# Antibody recognition of an arginine-rich loop in MutT4

The target is MutT4, a putative mutator protein from Actinomycetes, and the binder is an antibody Fv.

Target sequence: MRETSAGGLVVDGLGGPRERLCAALIGRTDRRGRLLWSLPKGHIERGETPEQTAEREVAEETGINGTVLAPLGSIDYWFVTEGRRVHKTVHHYLLRFTGGQLSDEDVEVTEVAWVPLAELHTRLAYADERKLAERAGDMIDRMAADPAGFTLPADGRGIAEA

Starting antibody: VH: EVQLVQSGAEVKKPGESLKISCKGSGYTFSEYYIGWVRQMPGKGLEWMGDIDLEDDLITYSEKFKVQVTISADKSISTAYLQWSSLKASDTAMYYCARLPGINSDDPEYRKTYWGQGTLVTVSS VL: DIVMTQTPLSLSVTPGQPASISCRSSQSLLPKDGENYLHWYLQKPGQSPQLLIYKASNRASGVPDRFSGSGSGTDFTLKISRVEAEDVGVYYCSQTYGQYETFGQGTKVEIK

Here is the predicted structure of the unmutated complex.
């Protein structure tokens, strides 16, 4: 049996100082009631691309909107349920925050939060997602070093009108 | 009927490795958490971490995550706590516990069962 | 980590009298639409800990009704309506809402 999902790391503050970058995480309680922080994700619906799913699931689970910038990678794992082996693949993307407000209205989400990028390695409960966050940090650093990688704050654009 | 039986007391020297065990019986081992709690002499309880045996998720206290390894062998209903290199400051009583699932309506999940403890003495 | 602070740290009680132990958490233990993830344990001398109260106010199996828990959010109380000799030991609050579970410092209850 095979399941395919998509999700992502939506980042606010791209183009600005590294220490001000924040990512949106969701918190879900486990069977013991512990709040475990993770990346928003969900099943790919019929007719969706993985990118479209990532944008939709970010909005549904966090209340904020993002646009896919780049793939971060996939996490594969196997589990057994009801006597069947399931192979689950989750495609992850880096997203740019584009608007909205954090909301915990999703019934499966207990909390949502903006988390400083530097704190992701401590806050994320799952090792594979911590590796994706490290990869995202590297990707952001490369994009910031490229003069065309990010658009400067909008006020920098209007000055060129002569 | 539900029992958690821990391995016996250990006397070790600094730098030695150690693996202590916690064997569960009288229930379906894979349905619960097994957690580890340290109690230093004359001190309170410290949660070290646990394993959710349904999905094999291991959670460590930040203090202990680089100091110990939690594992289990479901085929013999046994959980383990392991050090690669003991320190004198590891001298303590170590308890295992079957931890309840809080969101379950099953009354059995509202119970905790604790092992008898394993005293670990590390002296130079 | 969520810090759990118990008061008092030591309590000396005349048999048959009430006792009360306070536990305060550094952040709320009450999720949306949920119950408080705050629990109470007793460790009698020479024994393993035993669960007394789970989710702030629910008695565990076999716990006498003289034990009761109350409170919500960040402030919680364990009460013993009439302390008996068998109630001697160290009482711990614990939380299971944070990613890392934590215990309070413990409150030693003794008979006067």
């Amino acid at each position: 049996m095979r399941e395919t999902s998509a999700g992502g790391l939506v980042v606010d503050g791209l183009g600005g100082p590294r220490e001000r970058l924040c990512a949106a995480l969701i918190g879900r309680t486990d069977r013991r009631g512990r709040l475990l922080w993770s990346l928003p994700k969900g099943h790919i619906e019929r007719g969706e691309t993985p990118e479209q799913t990532a944008e939709r699931e970010v909005a549904e689970e966090t209340g904020i909107n993002g646009t896919v910038l780049a793939p971060l990678g996939s996490i594969d794992y196997w589990f057994v349920t009801e006597g069947r082996r399931v192979h689950k693949t989750v495609h992850h993307y880096l997203l740019r925050f584009t608007g909205g407000q954090l909301s915990d209205e999703d019934v499966e989400v207990t909390e949502v939060a903006w988390v400083p990028l530097a704190e992701l390695h401590t806050r994320l409960a799952y090792a594979d997602e911590r590796k994706l966050a490290e990869r995202a940090g590297d990707m952001i650093d490369r994009m910031a070093a490229d003069p065309a990688g990010f658009t400067l704050p909008a006020d920098g654009r209007g000055i060129a009108e002569a | 009927e539900v029992q958690l039986v821990q391995s016996g007391a250990e006397v070790k020297k600094p730098g030695e490795s150690l693996k202590i065990s916690c064997k569960g019986s009288g229930y379906t081992f894979s349905e619960y958490y097994i957690g580890w709690v340290r109690q230093m002499p004359g001190k309170g309880l410290e949660w070290m971490g646990d394993i959710d045996l349904e999905d094999d998720l291991i959670t460590y206290s930040e203090k202990f995550k680089v100091q110990v390894t939690i594992s289990a062998d479901k085929s013999i209903s046994t959980a383990y706590l392991q050090w690669s290199s003991l320190k004198a400051s590891d001298t303590a009583m170590y308890y295992c516990a079957r931890l309840p699932g809080i969101n379950s309506d099953d009354p059995e999940y509202r119970k905790t069962y604790w092992g008898q403890g394993t005293l670990v003495t590390v002296s130079s | 980590d969520i810090v759990m602070t118990q008061t008092p740290l030591s309590l000396s009680v005349t048999p048959g009298q009430p006792a009360s132990i306070s536990c305060r958490s550094s952040q709320s233990l009450l999720p949306k639409d949920g119950e408080n993830y705050l629990h109470w344990y007793l460790q009698k001398p020479g024994q393993s800990p035993q669960l007394l109260i789970y989710k702030a106010s629910n008695r565990a199996s076999g716990v006498p009704d003289r034990f009761s828990g109350s409170g919500s959010g960040t402030d919680f109380t364990l009460k013993i309506s009439r302390v008996e000799a068998e109630d001697v030991g160290v009482y711990y609050c614990s939380q299971t809402y944070g990613q890392y579970e934590t215990f309070g410092q413990g409150t030693k209850v003794e008979i006067k």

The site centres on R31, R32 and R34, in a short loop and its flanking strands, and extends to patches around T110 and Y126. Target residues carry no prefix, while H: and L: mark the antibody's heavy and light chains, each numbered sequentially.

All structures and effects here are computed rather than measured, with each outcome reflecting how a structure prediction model rates the interface. Each design is built from and compared with the incumbent, the best design so far, and its mutations are carried forward only if it takes that place.

## H:I102V

In CDR-H3, H:I102 rests against R32 and forms a backbone hydrogen bond with R31. Shortening it to valine has a neutral predicted effect, so the incumbent stays. Both contacts survive, suggesting that the extra carbon contributes little.

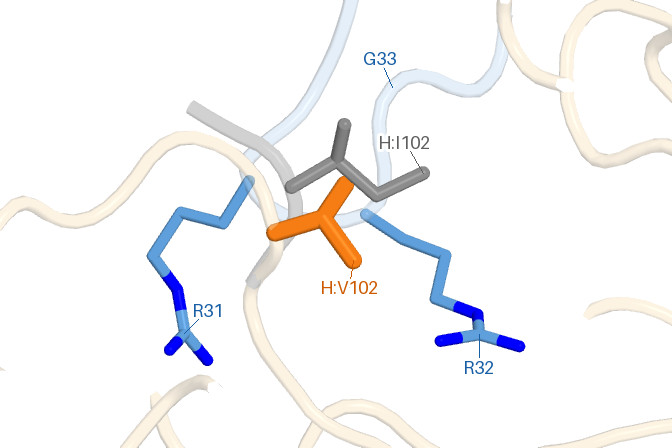
H:I102V beside R31, R32 and G33, with the old side chain in gray, the new one in orange and target residues in blue. Throughout, dashed lines are the polar contacts of just the one model drawn; the description keeps to bonds found in a majority of the models.

## H:Y33R

Arginine replaces a CDR-H1 tyrosine that hydrogen-bonds to D30 and lies against R31 and R32. The design is predicted to bind far worse, and no reliable pose emerges. Placing a positive charge among arginines while removing their aromatic support is the likely cause.

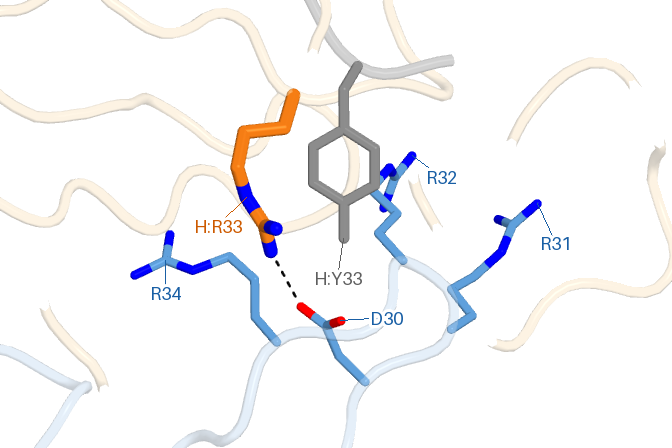
H:Y33R with D30, R31, R32 and R34.

## H:G101L

H:G101 in CDR-H3 only grazes R31. Leucine here is predicted to stabilize the complex, and this design becomes the incumbent. The new side chain packs against R31, probably covering the arginine's hydrocarbon stem. Elsewhere, L:T96 gains a hydrogen bond to the R32 backbone, while L:E101 loses its packing against that residue.

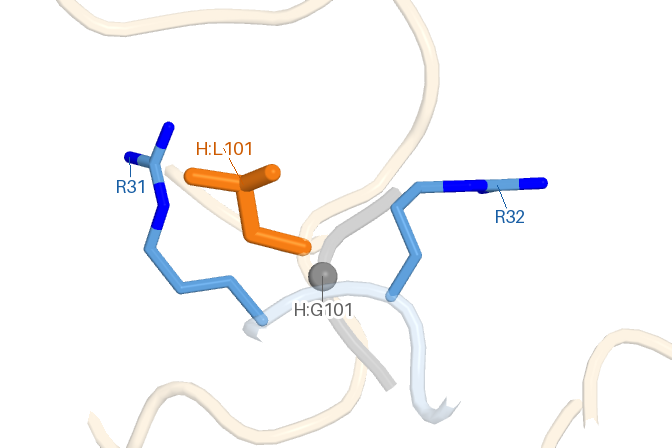
H:G101L beside R31 and R32.

## H:L101Y

The leucine now lying against R31 is exchanged for tyrosine. The predicted effect is strongly negative. Although tyrosine hydrogen-bonds to R31 and also reaches R32, H:I102 and H:N103 each lose a hydrogen bond to the target backbone, and H:Y33 no longer packs against R31. The ring appears to make its contacts at its neighbours' expense.

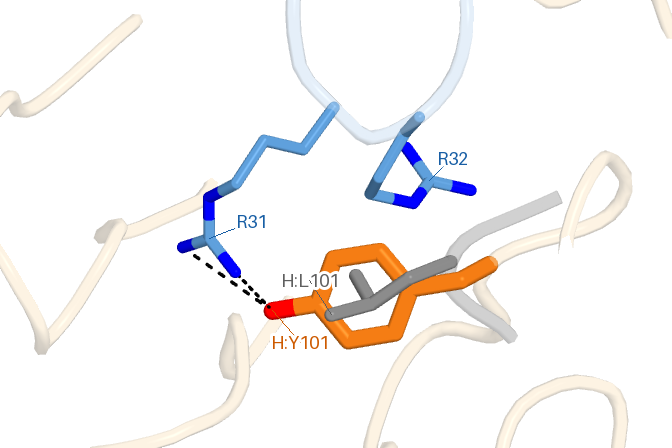
H:L101Y beside R31 and R32.

## H:L101F

Phenylalanine takes the place of the same leucine next to R31. This design is predicted to bind worse, so leucine remains. The ring contacts R31 and R32, but the same two hydrogen bonds disappear. Aromatic bulk therefore seems to be a problem even without the hydroxyl.

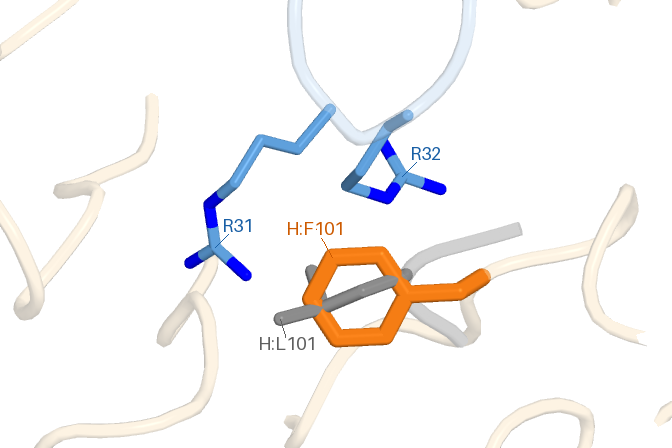
H:L101F beside R31 and R32.

## L:Q99R

L:Q99 in CDR-L3 hydrogen-bonds to the backbone of T122, in a target helix. With arginine, predicted binding is essentially unchanged. The bond persists, plausibly because both long side chains can donate to a carbonyl.

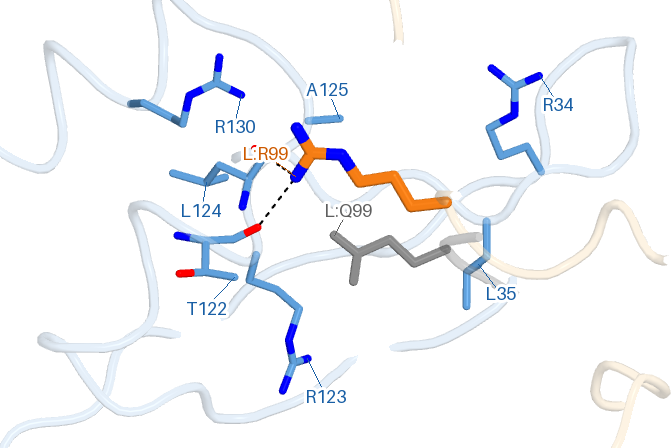
L:Q99R among R34, L35, T122, R123 and A125.

## H:R110Y

This mutation puts tyrosine at a CDR-H3 position with no consistent target contact. It is predicted neither to stabilize nor to destabilize the complex. Tyrosine also finds no steady partner, so charge this far from the site seems to matter little.

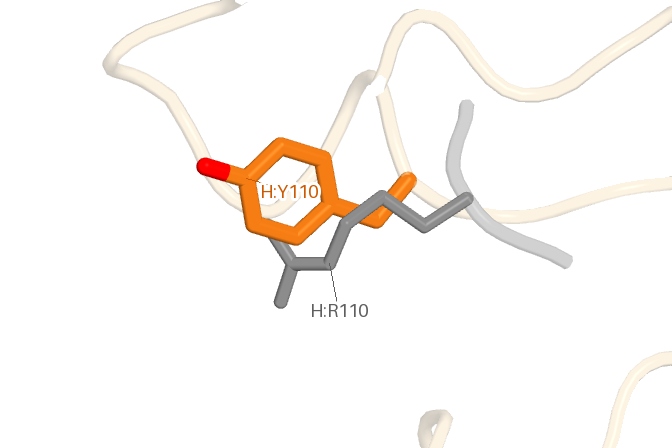
H:R110Y, with no target residue near enough to draw.

## L:Y37L

Leucine replaces a CDR-L1 tyrosine that sits against T29 and G33. The predicted effect is negligible. Leucine merely brushes G33, and several heavy-chain hydrogen bonds to D30 and R31 are lost. New contacts, from H:Y33 to the R31 backbone and from L:Q99 to L36, may compensate.

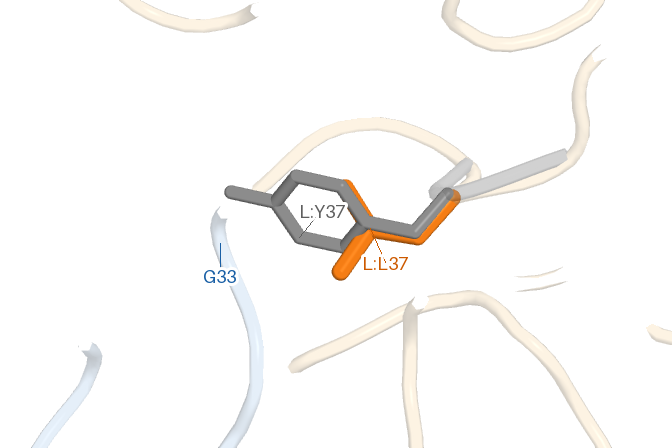
L:Y37L near G33, with the old binder superimposed on the new pose.

## H:P100A, H:I102V and L:G98T

In CDR-H3, H:P100 bonds to R32 through its backbone, while H:I102 bonds to the R31 backbone and rests on R32. L:G98 in CDR-L3 skims R34 and L35. With alanine, valine and threonine in their respective places, the design is predicted to bind better and becomes the incumbent.

H:A100 keeps the backbone bond, while H:V102 and L:T98 touch the target only lightly. Nearby, L:Q99 gains packing against L36 and A125, and L:Y100 bonds to the T122 backbone, although H:N103 loses its bond to D30. CDR-L3 may be better seated, but no single mutation can take the credit.

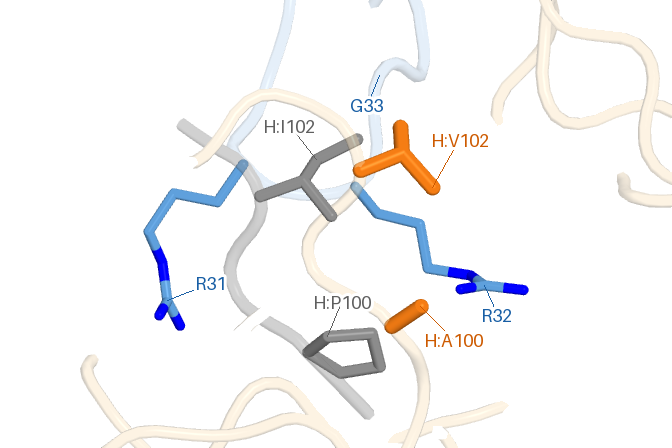
H:P100A and H:I102V with R31, R32 and G33.

## H:L57F

H:L57 in CDR-H2 leans on Y126. Phenylalanine leaves predicted binding about where it was, and the incumbent keeps leucine. The ring reaches A125 as well as Y126, suggesting room for bulk here but little reward for it.

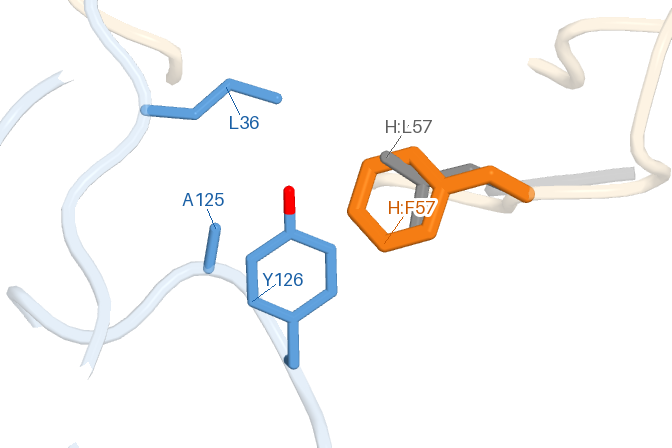
H:L57F beside L36, A125 and Y126.

## L:T98S

Serine removes a methyl group from L:T98, which lightly touches R34 and L35. The predicted effect is neutral. The same glancing contacts remain, so threonine's branching is probably unimportant.

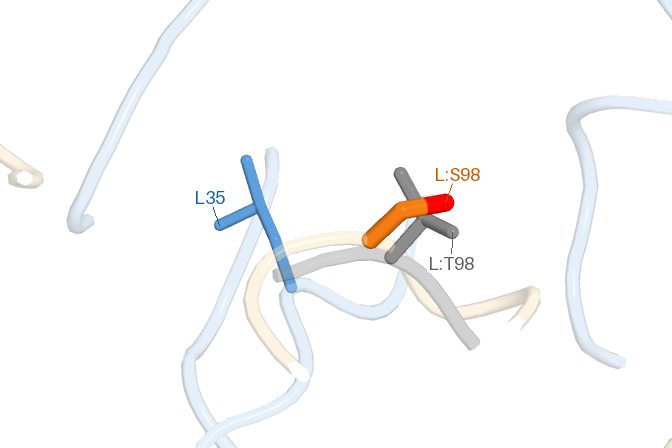
L:T98S next to L35.

## H:L57F, L:Q99R and L:E101I

In the incumbent, H:L57 contacts Y126, and L:Q99 meets L36, A125 and the R123 backbone. L:E101 in CDR-L3 forms salt bridges with R32 and R34. Changing them to phenylalanine, arginine and isoleucine is predicted to destabilize the complex severely, and the antibody cannot be placed with confidence.

Loss of the glutamate is the main suspect, since the other two mutations are each neutral alone. However, L:Q99R is assessed singly only on an earlier incumbent, and L:E101I is never isolated.

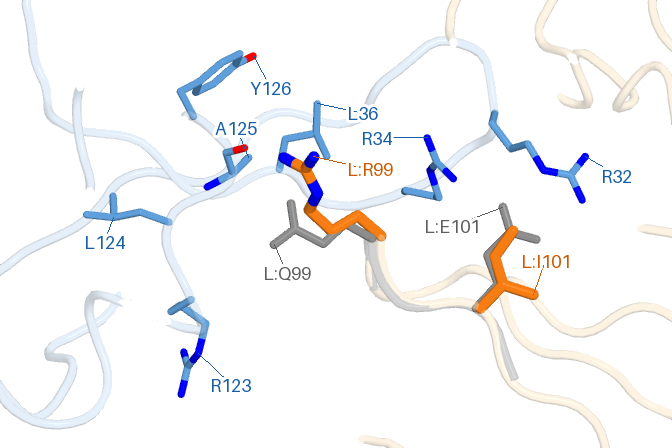
L:Q99R and L:E101I near R32, R34, L36 and A125, with the variant overlaid on the earlier design's pose.

## H:L99T

H:L99 in CDR-H3 presses against R32. With the smaller, polar threonine, the design is predicted to bind much worse. Threonine still touches R32 and adds a hydrogen bond to it, but the backbone bond from H:A100 is lost. Leucine may hold the arginine in position for that bond.

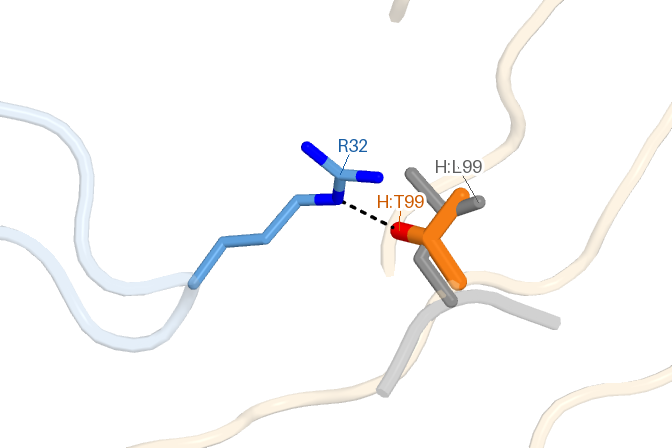
H:L99T beside R32.

## L:P31K

Lysine replaces a CDR-L1 proline that only just reaches E111. The predicted effect is positive, making this design the incumbent. L:K31 hydrogen-bonds to T29 and the G33 backbone and lies along T110. Its length and terminal amine probably let it engage polar groups unavailable to proline.

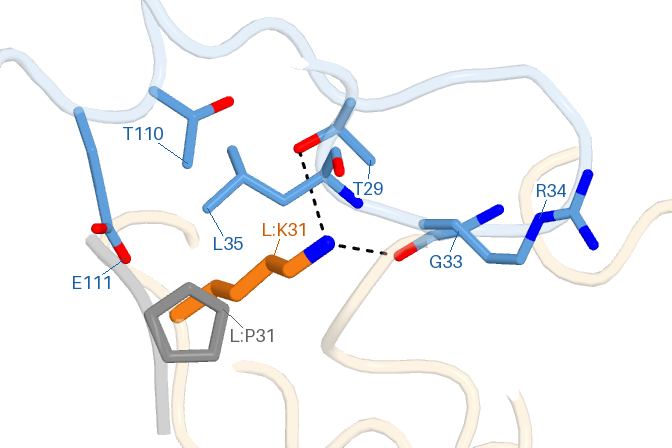
L:P31K with T29, G33, T110 and E111.

## H:D50E, H:L99E and L:Y37Q

H:D50 in CDR-H2 forms a salt bridge with R34, H:L99 supports R32, and L:Y37 covers G33. Glutamate at the first two positions and glutamine at the third are together predicted to destabilize the complex greatly.

H:E50 pairs with both arginines, H:E99 pairs with R32, and L:Q37 still meets G33. Yet H:A100 again loses its bond to R32, and the CDR-L1 lysines give up contacts with T110 and D104. Burying neighbouring carboxylates may cost more than the salt bridges return, though the three effects cannot be separated.

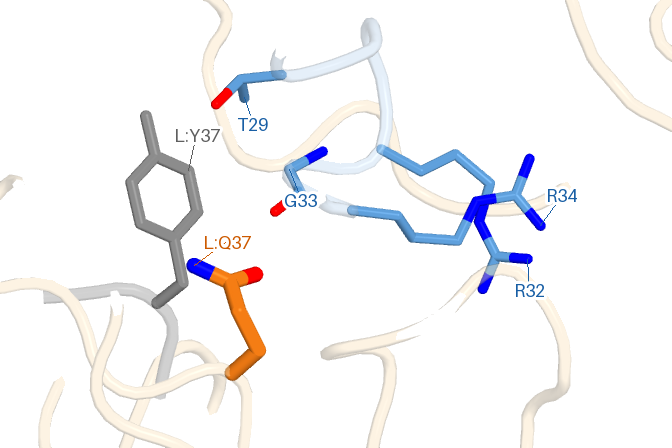
L:Y37Q with T29, R32, G33 and R34.

## H:T59V

H:T59 in CDR-H2 has marginal contact with R34, and valine swaps its hydroxyl for a methyl. The predicted effect is large and negative. Valine's contact is equally slight, but L:T96 loses its backbone bond with R34, and L:K31 and L:K32 no longer pack against T110. The local contacts do not explain these distant losses.

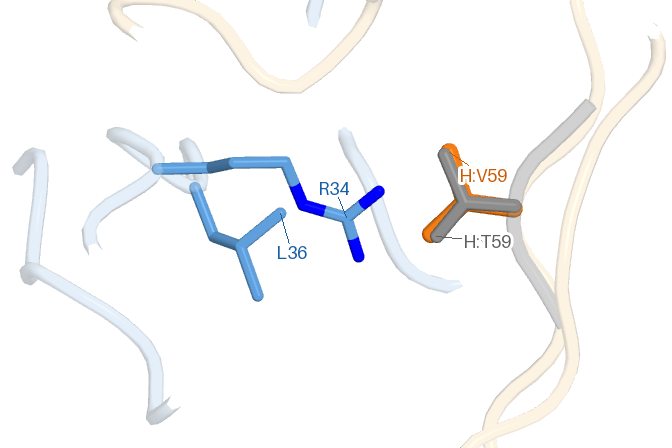
H:T59V near R34 and L36.

## H:A100V

Valine enlarges H:A100, whose backbone bonds to R32. The design is predicted to bind about as well as the incumbent, which stays. The bond persists as it does with proline and alanine, suggesting that the main chain does the work. H:N103 gains hydrogen bonds to D30 and R31, while L:K31 loses one to T29.

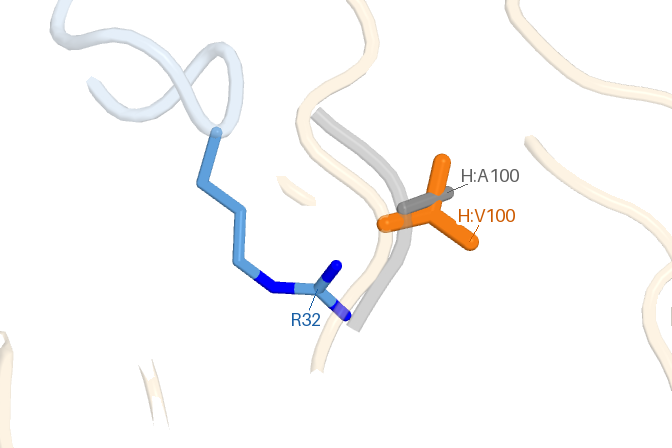
H:A100V beside R32.

## The resulting antibody

The best design of the series carries H:P100A, H:G101L, H:I102V, L:P31K and L:G98T. It is predicted to bind far better than the starting antibody, with moderate confidence in the modelled interface.

Final sequence: VH: EVQLVQSGAEVKKPGESLKISCKGSGYTFSEYYIGWVRQMPGKGLEWMGDIDLEDDLITYSEKFKVQVTISADKSISTAYLQWSSLKASDTAMYYCARLALVNSDDPEYRKTYWGQGTLVTVSS VL: DIVMTQTPLSLSVTPGQPASISCRSSQSLLKKDGENYLHWYLQKPGQSPQLLIYKASNRASGVPDRFSGSGSGTDFTLKISRVEAEDVGVYYCSQTYTQYETFGQGTKVEIK

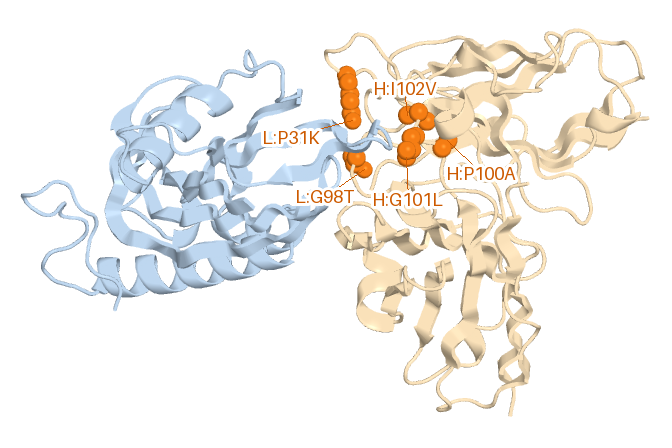
The whole final complex, with the target in pale blue, the antibody in pale orange and side chains that differ from the start as orange spheres.

## What this target wants

The predictions favor surrounding the three arginines with both negative charge and nonpolar surface. H:D52 and H:E54 pair with R31, H:D50 with R34, and L:E101 with R32 and R34. Tyrosine at H:33 and leucines at H:99 and H:101 supply packing, while the CDR-H3 and CDR-L3 backbones add hydrogen bonds. On the flank around T110, lysine is favored at L:31, beside the L:K32 that bonds to the backbones of D104, D106 and V109.

The substitutions tried singly at H:57, H:100, H:102, H:110, L:37, L:98 and L:99 make little predicted difference. The predictions disfavor arginine at H:33, aromatic rings at H:101, polar replacements at H:99, valine in place of H:T59 and probably removal of the acid at L:101. Added hydrogen bonds or salt bridges to the arginines are not expected to help when they come at the cost of the packing and backbone bonds around R31 and R32.